# Antibody mutations at a loop and strand surface of an Imm33 domain protein

How can one binding surface suit both greasy and charged side chains when they lie side by side? This site on the Imm33 domain-containing immunity protein from Dysgonomonas has a loop in which leucine and isoleucine alternate with charged residues, next to strands bearing aromatic rings and threonines. Burying nonpolar groups is generally favorable, but a charge taken out of water needs a partner.

Every structure and outcome described here is computed, so nothing said about binding has been measured.

Target sequence: MHEDENWDDPSIKELTDMQKYAFVTKRAWDNNSVGYCYRENTELKIDSGWRFIFGDEDDDYLDNPDNTITKDLSEIAEWKPELKPVLGSRRGSEFEWDDEKKAYIPID

Starting antibody variable domains: VH: QVQLVQSGAEVKKPGASVKVSCKAFGYTSYYYLMHWVRQAPGQGLEWVGWILFVIGPPYYAQKFQGRVTMTRDTSISTAYMELSRLRSDDTAVYYCARGGDGKDPLAIWGQGTMVTVSS VL: DIQMTQSPSSVSASVGDRVTIACRASESISNDLNWYQQRPGKAPQLLIYAASNLQSGVPSRFSGSGSGTDFTLTINSLQPEDFATYYCQQDYKFPYTFGGGTKLEIK

Computed backbone of the complex, before any changes:
Amino acid sequence: MHEDENWDDPSIKELTDMQKYAFVTKRAWDNNSVGYCYRENTELKIDSGWRFIFGDEDDDYLDNPDNTITKDLSEIAEWKPELKPVLGSRRGSEFEWDDEKKAYIPID
Amino acid sequence: QVQLVQSGAEVKKPGASVKVSCKAFGYTSYYYLMHWVRQAPGQGLEWVGWILFVIGPPYYAQKFQGRVTMTRDTSISTAYMELSRLRSDDTAVYYCARGGDGKDPLAIWGQGTMVTVSS
Amino acid sequence: DIQMTQSPSSVSASVGDRVTIACRASESISNDLNWYQQRPGKAPQLLIYAASNLQSGVPSRFSGSGSGTDFTLTINSLQPEDFATYYCQQDYKFPYTFGGGTKLEIK
Repeated sequence: MHEDENWDDPSIKELTDMQKYAFVTKRAWDNNSVGYCYRENTELKIDSGWRFIFGDEDDDYLDNPDNTITKDLSEIAEWKPELKPVLGSRRGSEFEWDDEKKAYIPID
Repeated sequence: QVQLVQSGAEVKKPGASVKVSCKAFGYTSYYYLMHWVRQAPGQGLEWVGWILFVIGPPYYAQKFQGRVTMTRDTSISTAYMELSRLRSDDTAVYYCARGGDGKDPLAIWGQGTMVTVSS
Repeated sequence: DIQMTQSPSSVSASVGDRVTIACRASESISNDLNWYQQRPGKAPQLLIYAASNLQSGVPSRFSGSGSGTDFTLTINSLQPEDFATYYCQQDYKFPYTFGGGTKLEIK
């Protein structure tokens, strides 16, 4: 077993369908930056469960659906290649951008 | 229980456009896909596309790309399907359909809207 | 696109009979297969979801089985109100696709 056994979760097979959608805040999209992301449980098959945020959005901003857009996972991977290694992570996963490592690091 | 009520029958000439509405009644979240499915007389069901009601955007079957526009107005709980450059083989009953909140199986259907395209 | 093939295209049966309708997907769709009933002049109604789960309000004489590519809908003890056309549909991936339908005629 590899050190990254969490990335062998059966949910990884769902990511071969790169047409699944994620939610991205307009702030993250417009500033070309994702500071924090997480994958929640969802029952709509088109919804990957991934949510990508800039990192400083307050609750009022996040509660307003007009501040959120949808992108499919192929668009996310093309937009931010640094996210590719985490897109296969299981539901319930959370990640934060680490400037020193230039990578998304799991939050425990 | 959510009910879907569609706009009335339409008779159109070739080349025209039609816009069908689908209004939801009853309590529901907006987290669902509103699908449009059509059925030509005596034929089977044909999927046209969907719109994610809470945010958009729509997703269209390739056959309809460039001729169909799906929109919604969350303030009146209404979805719309507009089909342009109509031709006689667009004659069909057009259904809106959705799942339960956050669900994919199409449990809730509108009554259908007959669109007749005749020269 | 995933093609859904239904058989037979029509079937004639008597009240009380057991009827089975087959649906085959062109590739594996796991258990993401739904069945709909459409009575003449009416909208379709969901009968079975996820291959084998009965939708609320559907009589227990309806059942579904299968996974992967081969699925069946079974009606035990056919009733006069079961005269309708039956459609299978996959919701495994877009575009969602329907079978061609099976028309059930009651003798």

Residues are numbered sequentially along each chain, without a standard antibody scheme. Each variant is made from, and compared with, the best design so far, called the parent sequence.

## Histidine in place of heavy-chain Tyr31, tryptophan in place of heavy-chain Asp104

What happens when CDR-H1 and CDR-H3 each receive a new ring?

Result: The variant is predicted to bind far more weakly. In the parent sequence, Tyr31 rests against target Phe23 and Leu44 and hydrogen-bonds to target Asp47. Asp104 lies along target Leu44 and Lys45, engaging both the backbone and the charge of that lysine. The variant cannot be placed reliably on the target, and the effects of the two mutations cannot be separated.

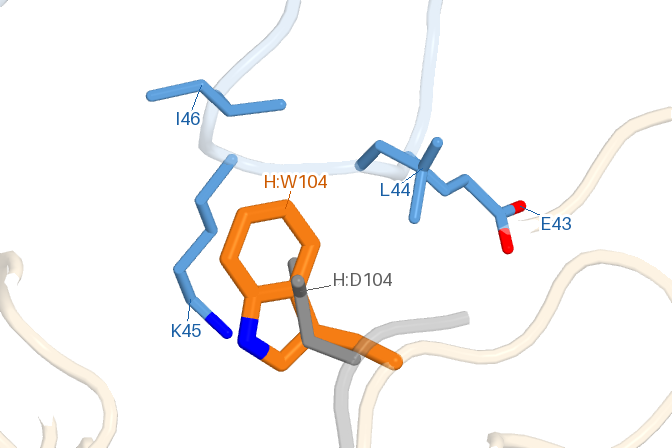
Tryptophan (orange) in place of heavy-chain Asp104 (gray), overlaid on the parent pose, with target Glu43, Leu44, Lys45 and Ile46 in blue. These views use one predicted model apiece and draw its polar contacts as dashes; some don't hold up in repeat predictions, and the text doesn't count them.

## Tyrosine in place of heavy-chain Ile55

How does an aromatic side chain compare with a branched one in CDR-H2?

Result: Predicted affinity increases greatly, and the mutation is carried forward. Ile55 touches target Phe23 and Thr70, whereas tyrosine lies against target Ile69 and hydrogen-bonds through its backbone to Thr70. Heavy-chain Tyr30 now meets target Pro65, and the backbone of light-chain Asp91 bonds to target Lys45, although heavy-chain Pro57 leaves Thr70. The benefit may come from a resettling of the interface as well as from the ring itself.

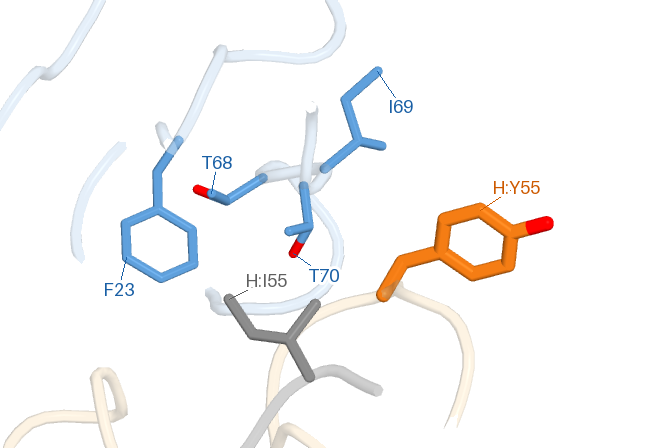
Tyrosine in place of heavy-chain Ile55, with target Phe23, Thr68, Ile69 and Thr70.

## Glutamate in place of heavy-chain Asp104

Does the length of this CDR-H3 acid matter?

Result: Predicted affinity decreases, so aspartate stays. Glutamate still contacts target Leu44 and Lys45 and bonds to the lysine's backbone, and heavy-chain Lys103 gains contact with target Glu43. These contacts do not explain the decline, though a longer side chain may cost more to hold still.

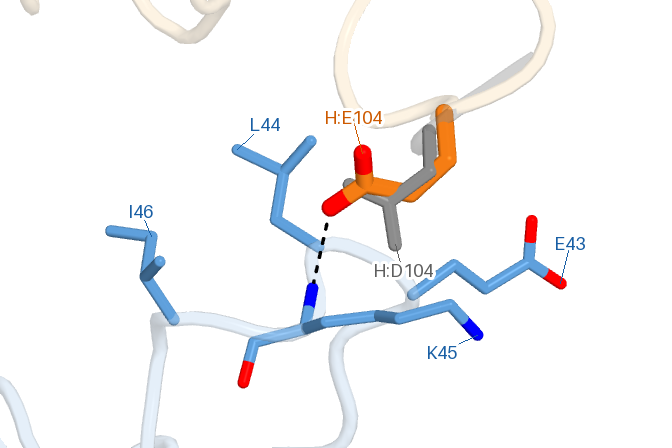
Glutamate in place of heavy-chain Asp104, with target Glu43, Leu44, Lys45 and Ile46.

## Asparagine in place of heavy-chain Asp104

What if the size is kept and the charge removed?

Result: This mutation is predicted to be very harmful. Aspartate sits against target Leu44 and Lys45 and bonds to the Lys45 backbone, but asparagine yields no dependable model of the complex. Since the two are similar in shape, negative charge near the lysine probably matters.

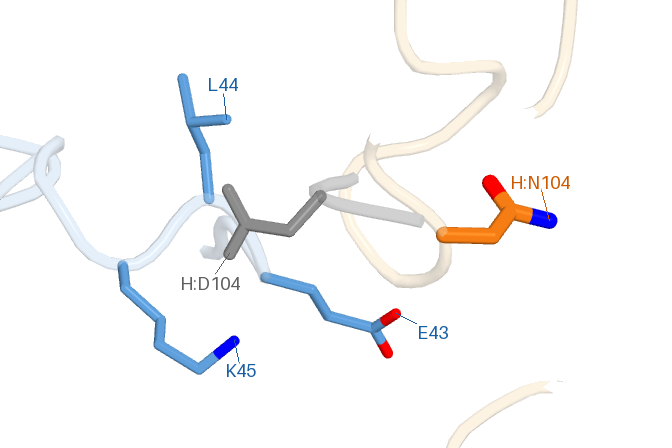
Asparagine in place of heavy-chain Asp104, overlaid on the parent pose, with target Glu43, Leu44 and Lys45.

## Aspartate in place of heavy-chain Tyr31

How does a small acid fare at this CDR-H1 position?

Result: It is predicted to destabilize the complex severely. Tyrosine leans on target Phe23 in the parent sequence, while the variant's position is uncertain. Aspartate offers little nonpolar surface and may also be repelled by target Asp47.

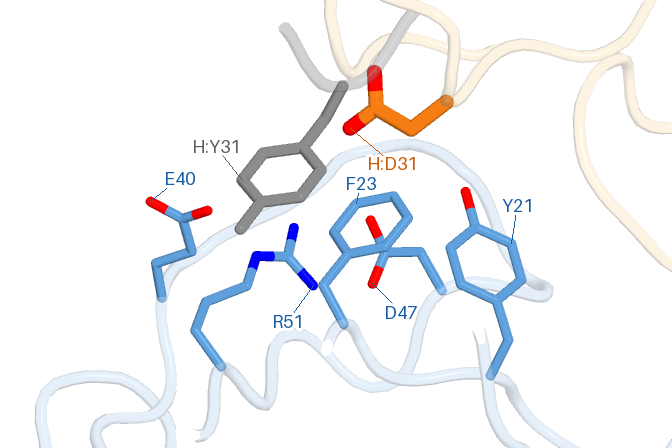
Aspartate in place of heavy-chain Tyr31, with target Tyr21, Phe23, Glu40, Asp47 and Arg51.

## Arginine in place of heavy-chain Tyr32

What does a positive charge do one residue further along?

Result: Predicted affinity falls sharply. Tyr32 only grazes target Leu44, yet arginine leaves no trustworthy binding arrangement. So faint a contact does not account for the loss; the ring may help to support the antibody's own loops.

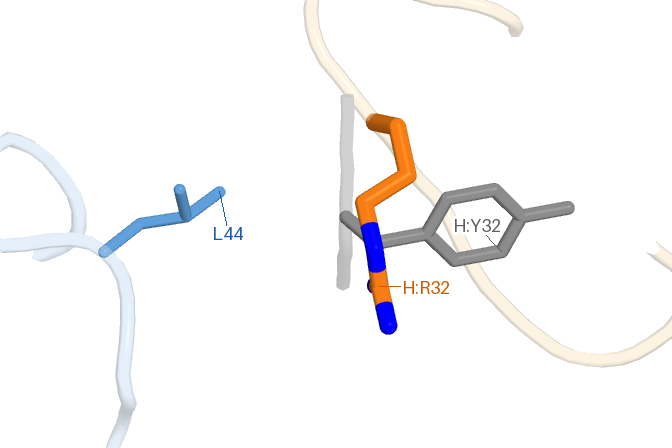
Arginine in place of heavy-chain Tyr32, with target Leu44.

## Leucine in place of heavy-chain Gly102

What follows from adding a side chain at this point in CDR-H3?

Result: The antibody is predicted to bind much more weakly. Gly102 shares a main-chain hydrogen bond with target Leu44, and no reliable contacts can be assigned to the leucine variant. Leucine may disturb the loop in this sequence context, but one substitution cannot show that glycine is required.

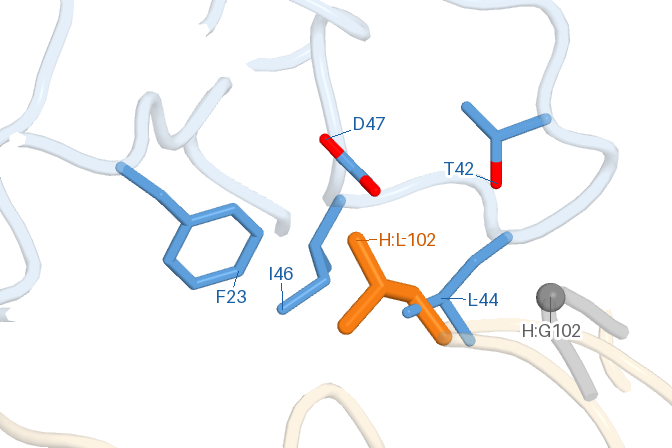
Leucine in place of heavy-chain Gly102, overlaid on the parent pose, with target Phe23, Thr42, Leu44, Ile46 and Asp47.

## Asparagine in place of light-chain Asp91

How does a neutral amide compare with the acid in CDR-L3?

Result: A large decrease in affinity is predicted. Asp91 forms a salt bridge with target Lys45 and also hydrogen-bonds to it through the antibody backbone. With asparagine, the binding mode is unresolved. An amide could in principle keep the backbone bond, so the missing charge is the likelier cause.

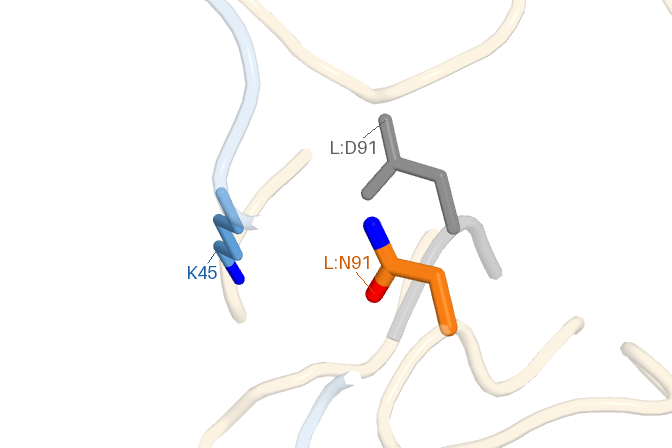
Asparagine in place of light-chain Asp91, with target Lys45.

## Threonine in place of heavy-chain Pro58

What is the effect of exchanging this CDR-H2 proline?

Result: The mutation is predicted to stabilize the complex greatly and joins the parent sequence. Neither residue makes lasting contact with the target, but the neighbors rearrange. Heavy-chain Tyr55 trades target Ile69 and hydrogen bonding to target Thr70 for packing against target Phe23 and Pro65. Heavy-chain Pro57 regains Thr70, while heavy-chain Tyr30 leaves Pro65. Removing proline's backbone constraint may let the loop settle more favorably.

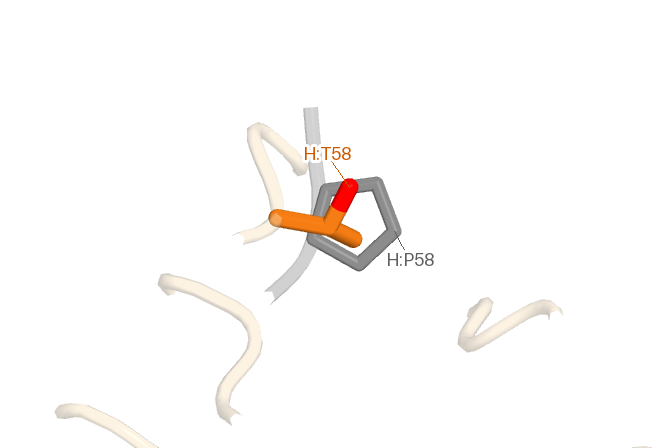
Threonine in place of heavy-chain Pro58, with no target residue near enough to be drawn.

## Phenylalanine in place of heavy-chain Tyr55

Does the hydroxyl on this ring contribute?

Result: Predicted affinity is essentially unchanged, and tyrosine is retained. Both rings lie against target Phe23, Pro65 and Thr68, which suggests that the aromatic surface does the work.

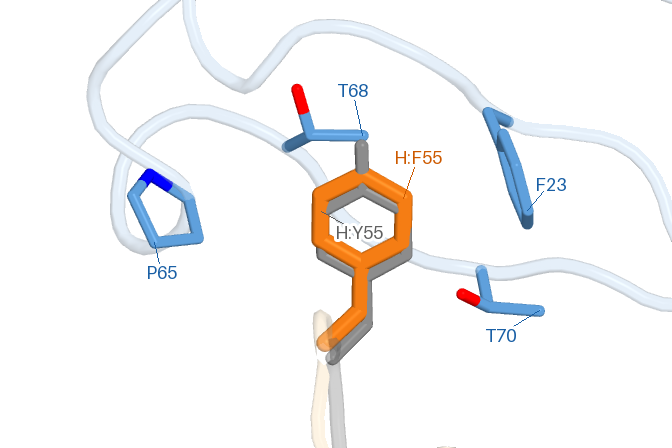
Phenylalanine in place of heavy-chain Tyr55, with target Phe23, Pro65, Thr68 and Thr70.

## Phenylalanine in place of heavy-chain Asp104

How does a nonpolar ring fare beside the target loop?

Result: Much weaker binding is predicted. Aspartate fits against target Leu44 and Lys45 and accepts a hydrogen bond from the lysine's backbone, whereas the variant finds no well-defined position. Phenylalanine lacks both the charge and the acceptor, consistent with a preference for a small acid.

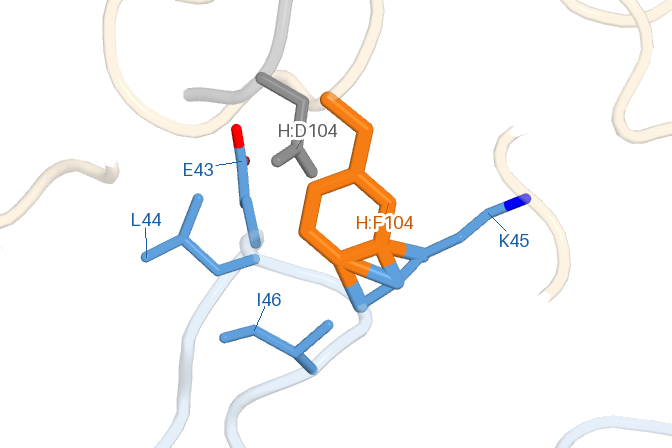
Phenylalanine in place of heavy-chain Asp104, with target Glu43, Leu44, Lys45 and Ile46.

## Glutamate in place of light-chain Asp32

What does lengthening the CDR-L1 acid do?

Result: It is predicted to be harmless but brings no clear gain, so aspartate stays. Either acid forms a salt bridge with target Lys45, and glutamate also packs against it. This position appears more tolerant of length than heavy-chain position 104.

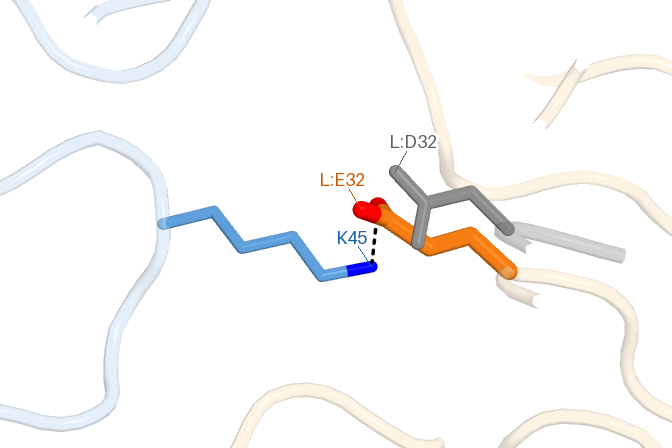
Glutamate in place of light-chain Asp32, with target Lys45.

## Alanine in place of heavy-chain Tyr31, leucine in place of heavy-chain Tyr59

What happens when tyrosines in CDR-H1 and CDR-H2 become aliphatic?

Result: Predicted affinity decreases steeply. In the parent sequence, Tyr31 covers target Phe23 and Leu44 and bonds to target Asp47, while Tyr59 merely brushes target Tyr21. The variant's contacts are too uncertain to describe. Losing Tyr31 is a plausible cause, but neither mutation is tested alone.

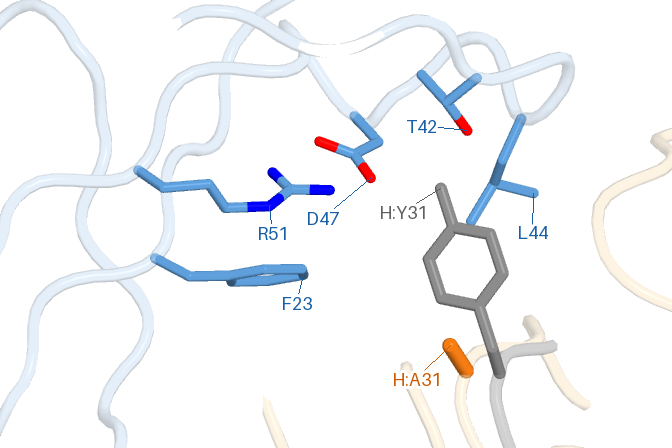
Alanine in place of heavy-chain Tyr31, with target Phe23, Thr42, Leu44, Asp47 and Arg51.

## Methionine in place of heavy-chain Gly102, leucine in place of light-chain Phe94

How does a larger residue in CDR-H3 combine with a smaller one in CDR-L3?

Result: The variant is predicted to bind more tightly, and both mutations are carried forward. Methionine gives up glycine's backbone bond with target Leu44 and has no persistent target contact. Leucine only skims target Ile46, against which Phe94 packs. Heavy-chain Lys103 also loses its salt bridge with target Glu43.

The gains center on target Tyr21, where heavy-chain Trp50 switches from packing to hydrogen bonding and heavy-chain Leu52 and Pro57 come into contact. This may outweigh the losses, though neither mutation can be credited alone. Glycine is evidently dispensable in this context, and the contacts do not explain why leucine at position 102 fares so differently.

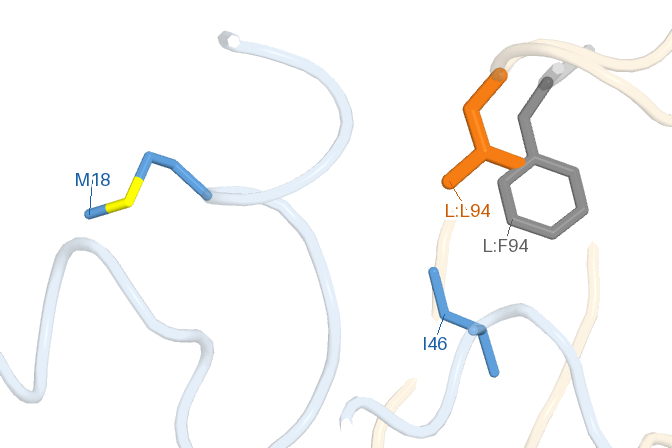
Leucine in place of light-chain Phe94, with target Met18 and Ile46.

## Tyrosine in place of heavy-chain Asp104, glutamine in place of light-chain Asp32

What if both acids become neutral, polar residues?

Result: Together the mutations are predicted to be very harmful. In the parent sequence both acids engage target Lys45, Asp104 at its backbone and Asp32 at its charge. The variant sits differently on the target, with Tyr104 touching and hydrogen-bonding to target Asp66 and Gln32 lacking a consistent partner. The acids probably help to set the antibody's orientation.

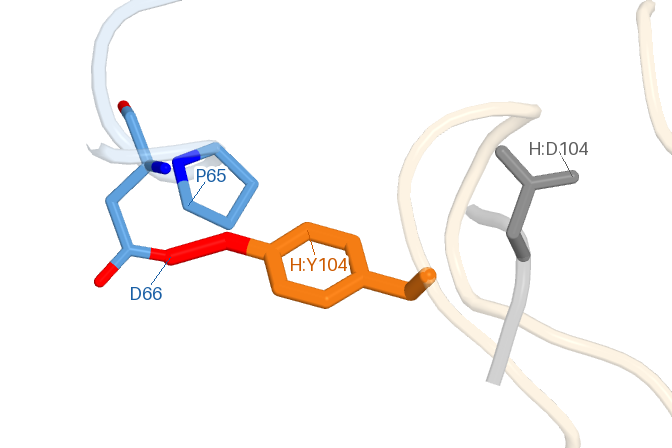
Tyrosine in place of heavy-chain Asp104, with the parent antibody overlaid on the variant's pose beside target Pro65 and Asp66.

## Histidine in place of heavy-chain Lys103

How does an imidazole ring compare with lysine in CDR-H3?

Result: The complex is predicted to be strongly destabilized. Lys103 runs along target Glu43 and Leu44, whereas histidine scarcely reaches target Thr16 and the antibody shifts. Heavy-chain Tyr31 exchanges target Phe23 and Asp47 for Glu43, and heavy-chain Leu33 loses Leu44. New contacts from heavy-chain Leu52 to target Ile46 and from the heavy-chain Thr58 backbone to target Tyr21 apparently do not compensate. Lysine's reach, its charge or both may matter.

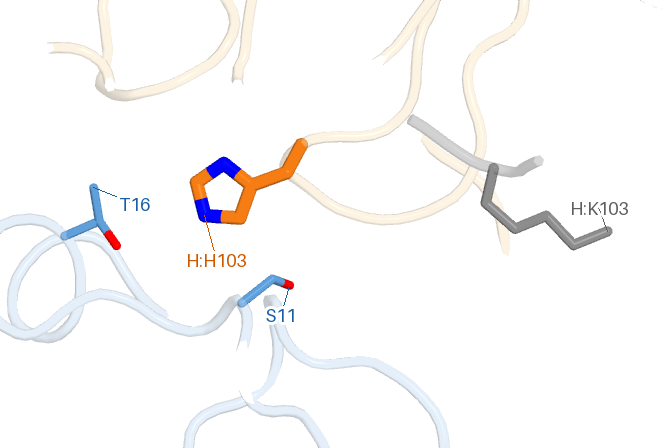
Histidine in place of heavy-chain Lys103, with the parent antibody overlaid on the variant's pose beside target Ser11 and Thr16.

## Aspartate in place of light-chain Tyr96

What does another acid do in CDR-L3?

Result: Predicted affinity drops greatly, and tyrosine stays. Neither residue holds a contact with the target, but the arrangement around target Tyr21 reverts: heavy-chain Trp50 returns from hydrogen bonding to packing, and heavy-chain Leu52 and Pro57 lose touch with that ring. Heavy-chain Lys103 regains its salt bridge with target Glu43. Tyr96 may shape the binding surface from within the antibody.

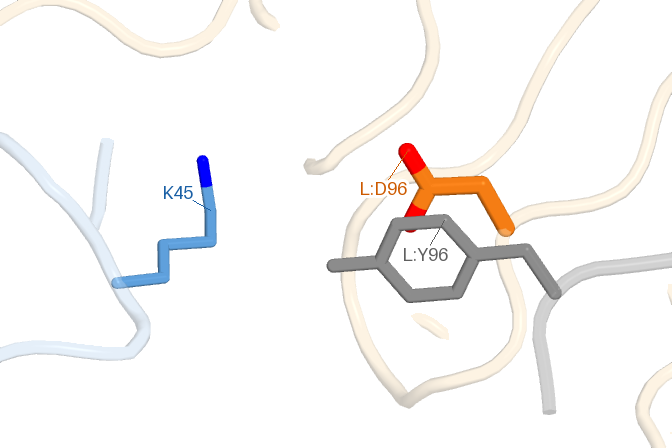
Aspartate in place of light-chain Tyr96, with target Lys45.

## What this target wants from a binder

The best design has tyrosine in place of Ile55, threonine in place of Pro58 and methionine in place of Gly102 in the heavy chain, with leucine in place of light-chain Phe94. It is predicted to bind far more tightly than the starting antibody.

Its sequence: VH: QVQLVQSGAEVKKPGASVKVSCKAFGYTSYYYLMHWVRQAPGQGLEWVGWILFVYGPTYYAQKFQGRVTMTRDTSISTAYMELSRLRSDDTAVYYCARGGDMKDPLAIWGQGTMVTVSS VL: DIQMTQSPSSVSASVGDRVTIACRASESISNDLNWYQQRPGKAPQLLIYAASNLQSGVPSRFSGSGSGTDFTLTINSLQPEDFATYYCQQDYKLPYTFGGGTKLEIK

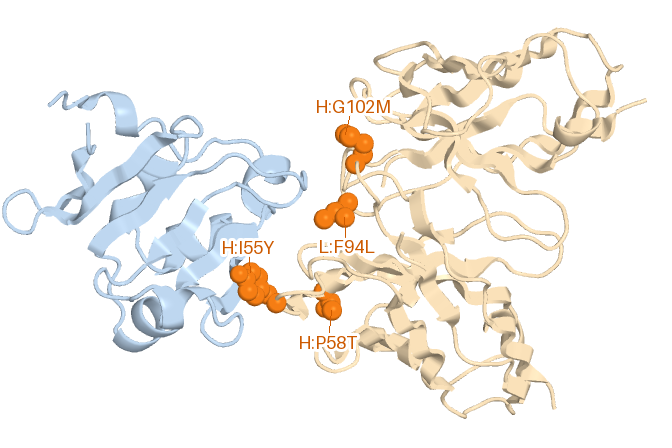
The whole final complex, with the target in pale blue, the antibody in pale orange and the side chains that differ from the start as orange spheres.

The predictions favor acids around target Lys45. Aspartate is the best residue tried at heavy-chain position 104 and light-chain position 91, while either acid serves at light-chain position 32. Along the same target loop, heavy-chain Lys103 lays a long side chain over Glu43 and Leu44, and heavy-chain Leu33 and Trp50 give Ile46 nonpolar cover.

Around target Phe23, the models favor aromatic rings: tyrosine at heavy-chain position 31, where it also bonds to target Asp47, and tyrosine or phenylalanine at heavy-chain position 55. Heavy-chain Thr58 appears to help indirectly, as does the pairing of heavy-chain Met102 with light-chain Leu94, which accompanies new contacts with target Tyr21.

The predictions disfavor neutralizing the acids, enlarging heavy-chain Asp104, shrinking heavy-chain Tyr31, and using histidine at heavy-chain position 103 or leucine alone at 102. They also disfavor the charged replacements tried for heavy-chain Tyr32 and light-chain Tyr96, so a residue with little target contact should not be assumed free to change.